Reading a minibinder's interface with RimO, swap by swap

The surface this binder covers is a mostly helical patch on the MTTase N-terminal domain of RimO, the ribosomal protein uS12 methylthiotransferase of Flavobacterium psychrophilum. It mixes hydrophobic side chains with charges of both signs. The binder is a 70-residue helical miniprotein. Nothing here has been made or tested, so all structures and binding outcomes are computed rather than measured.

Target sequence: NKINVITLGCSKNVYDSEVLMGQLKASGKNVVHEEEGNIVVINTCGFIDNAKAESVNTILEYADKKERGLVDKVFVTGCLSERYRPDLEKEIPNVDQYFGTTELPALLKALGADYR

Starting binder: GPAAAERRRRALVAYLDFKIAIIEALRDGLISPREAREFLRDARRYLRGGALSPRLERLWRGYQRRRARQ

Predicted structure:
């Protein structure tokens, strides 16, 4: 499995993605940033209007790819996921799991890793 | 098709925006809880492919004006 971490929005999300990728690498996971992988983690942003639209578009793109068999799993995290989790779960239900910004240990567990 | 997928995307983004505008208007005392429920029904109808109600559009334009002053 190759885990593709996609970072959307501002530079603060880059730091959160670096922390996530560091934890995945420490657990022996094959992780890439914005390259092809069969497992996708989308780190969303909802602070500004353009970032919200970008995040929704990206979630829909990868949910479609999963439906078509082009990726195996899609996970969504970040502030858009935190703020709109119930709406996203209802409207885009084929994402494997949505996480809030405080749920890094749970996200790592879903990816087969341990929080360190 | 591509046109239907694009419509779905725009409707979902708009719906999330409308929810925020409604919730903030309610919190700020600009609308009642009854009005908020009515606006949410309008927003859901739009998400499902319905027309944008004039009252929801006015609420949204008011929200945008208030945010521009911040």

The binder's first helix lies across the target's Ala53, Val56, Leu60, Tyr84 and Ile92, within reach of Asn57 and the charged Asp49, Lys52, Arg83, Asp87 and Glu91. Its second helix also meets target Glu91. Each variant applies one or more swaps to the incumbent, the best binder design so far, and is compared with it.

The variant p.Arg9Lys/p.Leu16Gln/p.Glu24Gly alters the first helix. Binder Arg9 hydrogen-bonds to target Asn57 and rests against Leu60, Leu16 sits on target Tyr84 and Asp87, and Glu24 grazes target Arg83. If these swaps go ahead, the incumbent is predicted to remain the better binder by far. The variant has no reliable modelled placement, and the damage cannot be assigned to any one swap.

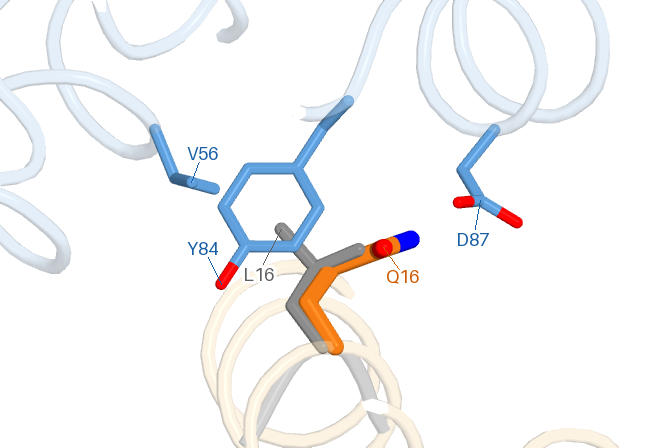
The p.Leu16Gln swap, overlaid on the earlier design's pose, with the old side chain in gray, the new one in orange and target Val56, Tyr84 and Asp87 in blue. Dashes in these pictures mark polar contacts in a single prediction; the discussion ignores those that don't recur across predictions.

With p.Leu16Met, only the leucine against target Tyr84 and Asp87 changes. The predicted effect on the binder's hold is a severe loosening, with no dependable pose to inspect. Methionine is also hydrophobic, but longer and unbranched, which suggests that this position depends on shape as well as greasiness.

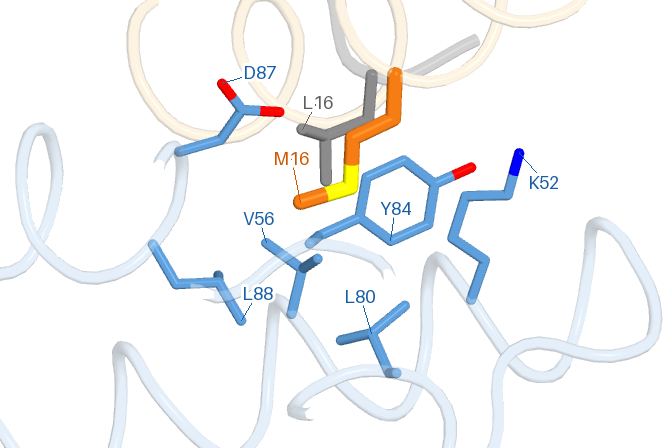
The p.Leu16Met swap among target Val56, Leu80, Tyr84, Asp87 and Leu88.

The swap p.Val13Glu puts an acid where the first helix meets target Ala53 and Val56. Under it, the interface is expected to become much weaker. No convincing complex emerges, plausibly because a carboxylate must shed water here and these nonpolar neighbours offer nothing in return.

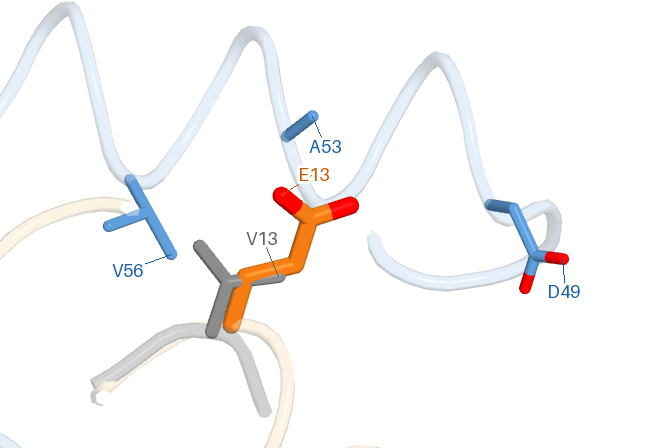
The p.Val13Glu swap beside target Asp49, Ala53 and Val56.

Farther along that helix, p.Ile20Gln replaces an isoleucine lying against target Arg83 and Tyr84. For this binder, the swap helps predicted binding, and the variant becomes the incumbent. Gln20 hydrogen-bonds to target Lys52. A side chain with a polar tip probably suits this charged neighbourhood better than plain hydrocarbon does.

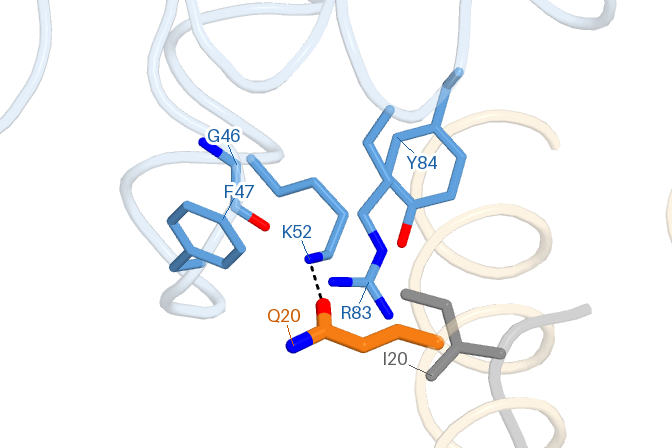
The p.Ile20Gln swap with target Lys52, Arg83 and Tyr84.

In p.Leu12His/p.Leu16Met/p.Asp17Lys, the Leu16 swap has company in the first helix. Binder Leu12 nestles against target Val56, Glu91 and Ile92, while Asp17 forms a salt bridge with target Lys52. If these swaps are made, the incumbent is expected to stay far ahead. The variant's position on the target is uncertain. Met16 is already costly alone, so the harm from a more polar residue at 12 or a reversed charge at 17, though plausible, cannot be separated out.

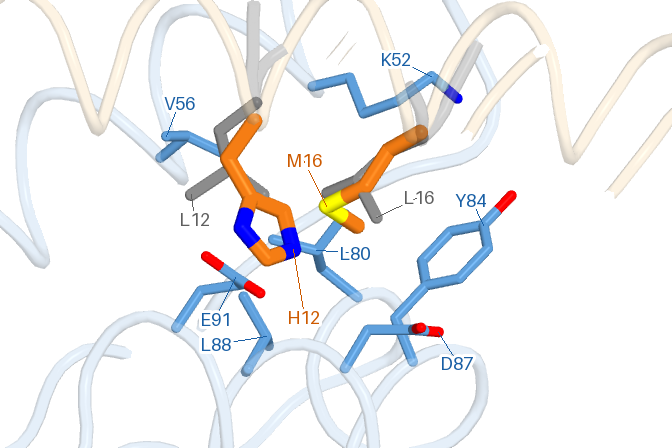
The p.Leu12His/p.Leu16Met swaps, overlaid on the earlier design's pose, with target Val56, Tyr84, Leu88 and Glu91.

The next change is p.Lys19Ile, at a first-helix lysine that leans on target Tyr84 and forms a salt bridge with Asp87. The computed hold is far looser, and no trustworthy pose results. Lysine offers both a hydrocarbon stem and a charged tip, and isoleucine likely leaves the target's aspartate without its partner.

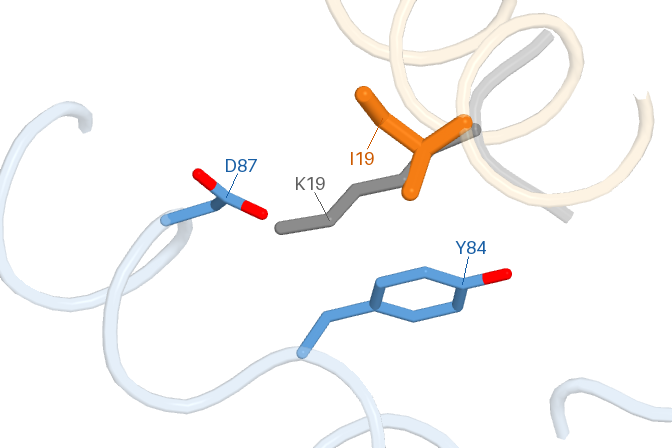
The p.Lys19Ile swap next to target Tyr84 and Asp87.

On the second helix, p.Leu47Lys replaces a leucine resting on target Glu91. Under this swap, the modelled interface becomes weaker. Lys47 keeps the contact and adds a salt bridge to Glu91, but binder Arg48 loses its own bridge to that glutamate, along with its proximity to the like-charged target Lys90. The new pairing seems to displace an existing one, so a gained salt bridge need not be a net gain.

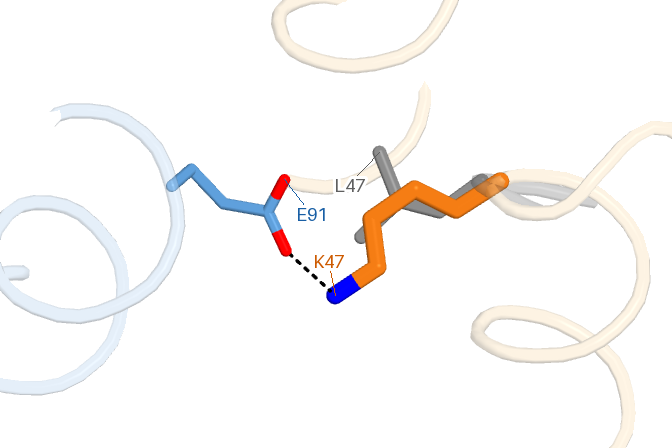
The p.Leu47Lys swap beside target Glu91.

Early in the first helix, p.Arg8His replaces an arginine that only brushes target Glu91. For this binder, the swap is predicted to help binding, and His8 joins Gln20 in the incumbent. The histidine lies against Glu91 and hydrogen-bonds to it. Its compact ring apparently meets the glutamate better than the long, flexible arginine, despite arginine's favorable charge.

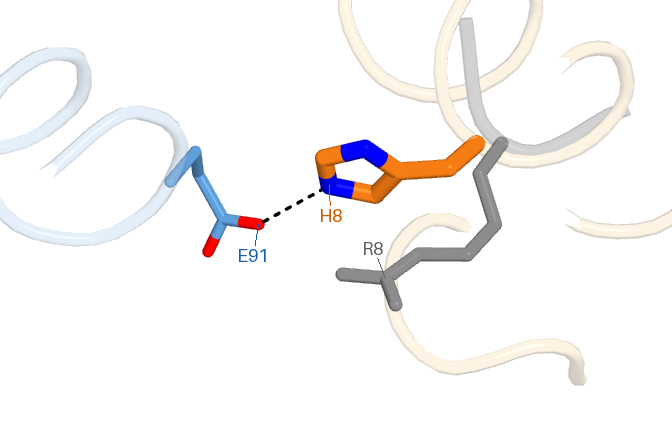
The p.Arg8His swap beside target Glu91.

The variant p.Gln20Asp changes the glutamine that touches and hydrogen-bonds to target Lys52. If it goes ahead, the incumbent is predicted to be roughly matched, so Gln20 stays. Asp20 forms salt bridges with target Lys52 and Arg83 and hydrogen-bonds to Tyr84. Meanwhile, binder Lys19 leaves Tyr84, and Arg67 in the binder's third helix loses its bridge to target Asp49. The gains and losses may simply cancel.

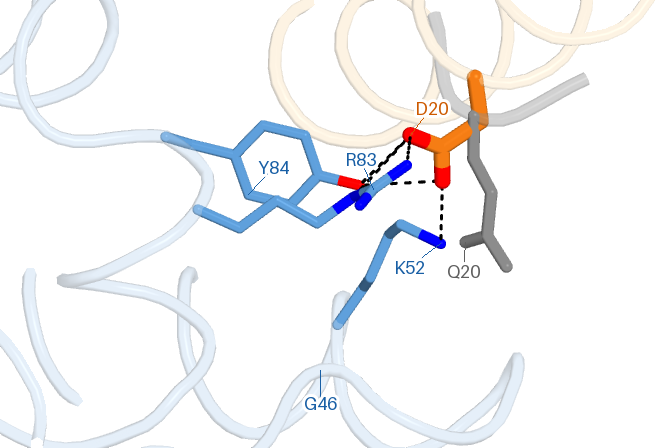
The p.Gln20Asp swap with target Lys52, Arg83 and Tyr84.

The change p.Val13Leu/p.Leu16Phe/p.Arg67Tyr involves the valine on target Ala53 and Val56, the leucine now on target Lys52 and Tyr84, and the arginine paired with target Asp49. The predicted hold is much looser. Leu13 keeps the valine's partners, Phe16 spreads over target Val56, Tyr84, Asp87 and Leu88, and Tyr67 finds no lasting contact. Binder Asp17 now sits near the like-charged Asp49, and Gln20 no longer rests against Lys52. Extra bulk may shift the helix, although the lost salt bridge could also contribute.

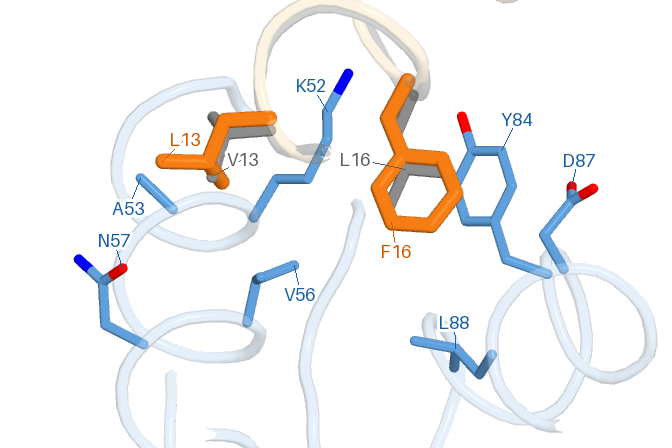
The p.Val13Leu/p.Leu16Phe swaps among target Ala53, Val56, Tyr84, Asp87 and Leu88.

The swap p.Leu16Arg brings a long, charged side chain to the position touching target Lys52 and Tyr84. Under it, the interface is computed to become far weaker, and the binder cannot be placed with confidence. Arginine is probably too large and too polar for this spot, and the target's lysine may repel it.

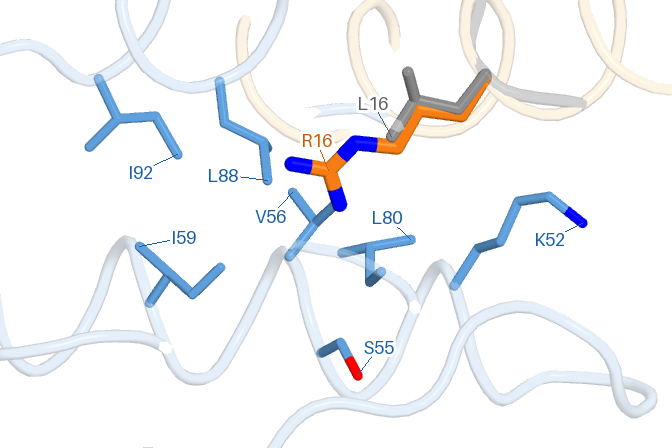
The p.Leu16Arg swap, overlaid on the earlier design's pose, with target Lys52, Val56, Ile59, Leu80 and Leu88.

In p.Gln20Tyr/p.Ile23Glu/p.Gly50Glu, the outgoing residues are the glutamine bonded to target Lys52, a first-helix isoleucine skimming target Arg83, and a loop glycine with no regular target partner. Together, the swaps help predicted binding, and all pass into the incumbent. Tyr20 lies against Lys52 and Arg83, while Glu23 forms a salt bridge with Arg83 and hydrogen-bonds to target Tyr84. Glu50 makes no persistent contact. A ring against the basic side chains and an acid to pair with the arginine plausibly explain the gain, but no swap is isolated.

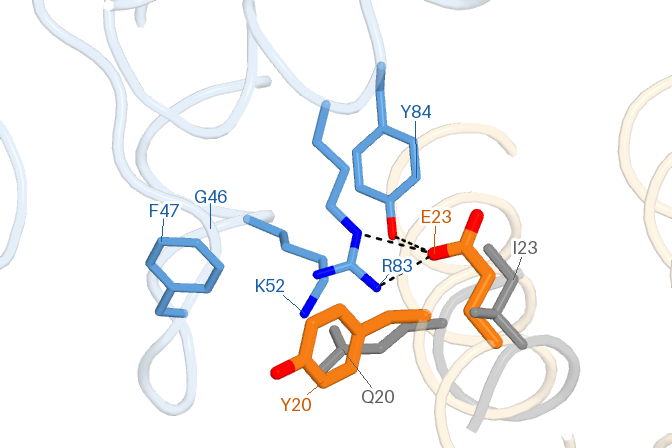
The p.Gln20Tyr/p.Ile23Glu swaps with target Lys52, Arg83 and Tyr84.

The variant p.His8Gln/p.Arg9Tyr/p.Arg27Glu spans the first helix. Binder His8 bonds to target Glu91, Arg9 engages target Asn57 and Leu60, and Arg27 sits near the like-charged target Arg83. If these swaps go ahead, the incumbent is predicted to be much the better binder. Tyr9 hydrogen-bonds to the backbone of target Ala53 and covers Val56, Asn57 and Leu60, but neither Gln8 nor Glu27 holds a contact. Binder Tyr20 also slips off target Lys52, and Glu23 loses its bond to target Tyr84. These scattered losses likely outweigh any relief from charge repulsion.

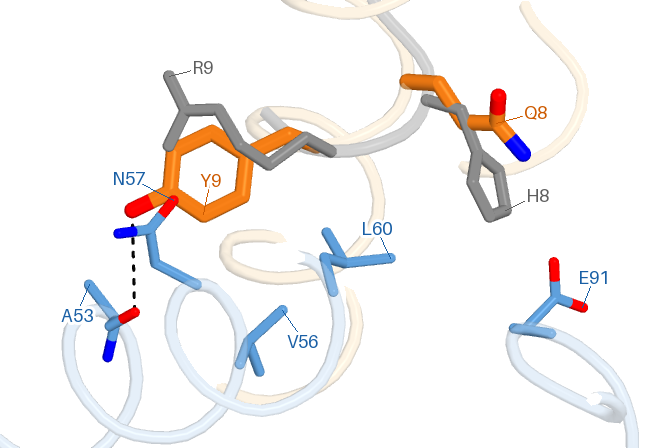
The p.His8Gln/p.Arg9Tyr swaps with target Ala53, Asn57, Leu60 and Glu91.

The change p.Arg9Phe/p.Asp17Tyr/p.Arg48Thr replaces charged residues that pair with target Asn57, Lys52 and Glu91, respectively. The expected effect is a far looser hold. No credible pose is available, but giving up a hydrogen bond and salt bridges all at once is a reasonable explanation.

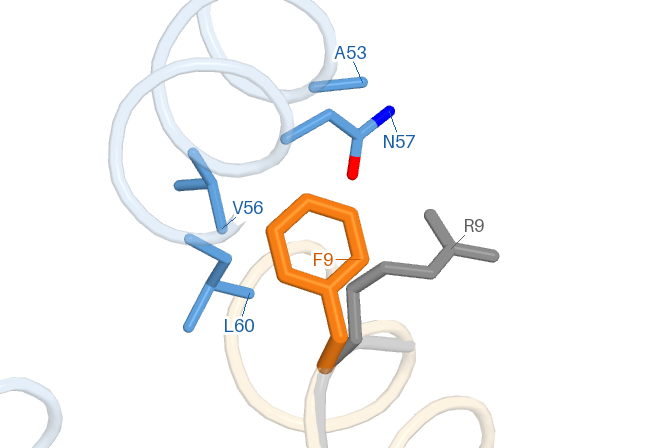
The p.Arg9Phe swap, overlaid on the earlier design's pose, with target Ala53, Val56, Asn57 and Leu60.

On its own, p.Leu16Phe enlarges the leucine that rests on target Tyr84 in the incumbent. Under this swap, the predicted interface becomes much weaker. Phe16 again reaches target Val56, Tyr84, Asp87 and Leu88, but binder Asp17 ends up near target Asp49, and His8 no longer lies snugly against target Glu91. The ring seems to touch more of the target at the price of unsettling the rest of the helix.

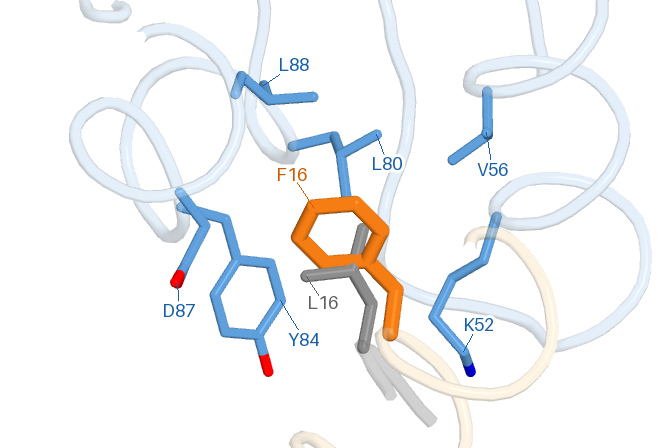
The p.Leu16Phe swap among target Val56, Tyr84, Asp87 and Leu88.

The swap p.His8Arg restores the starting residue where histidine bonds to target Glu91. For this binder, it hinders predicted binding, so His8 stays. Arg8 once more makes only glancing contact with the glutamate, supporting the idea that fit matters more than charge here.

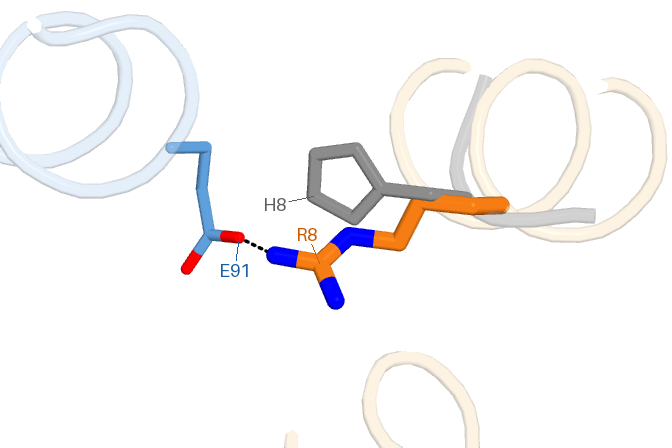
The p.His8Arg swap beside target Glu91.

The best design overall carries p.Arg8His/p.Ile20Tyr/p.Ile23Glu/p.Gly50Glu. It is predicted to bind far better than the starting design, and its interface is modelled with confidence.

Final binder: GPAAAERHRRALVAYLDFKYAIEEALRDGLISPREAREFLRDARRYLRGEALSPRLERLWRGYQRRRARQ

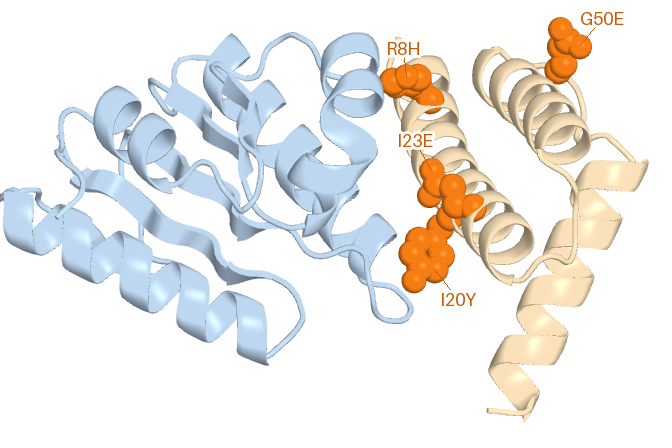
The whole final complex, with the target in pale blue, the binder in pale orange and the side chains that differ from the start as orange spheres.

The predictions favor a binder whose first helix carries most of the interface, with modestly sized hydrophobic residues at its centre: Leu12 against target Val56 and Ile92, Val13 against target Ala53 and Val56, and Leu16 against target Tyr84. Position 16 looks especially particular, since methionine, phenylalanine and arginine each bring a large predicted loss alone.

Around that centre, they favor polar side chains that reach specific partners. Binder His8 and Arg48 engage target Glu91, with Leu47 alongside. Arg9 bonds to target Asn57, Asp17 to target Lys52, Tyr15 and Lys19 to target Asp87, and Arg67 to target Asp49. Near target Lys52 and Arg83, position 20 does better with a polar group than with isoleucine, and the best design combines tyrosine there with glutamate at 23.

The predictions argue against an acid at 13, extra bulk or charge at 16, a purely hydrophobic replacement for Lys19, and a lysine at 47 that competes with Arg48. They favor new contacts that leave the existing ones in place.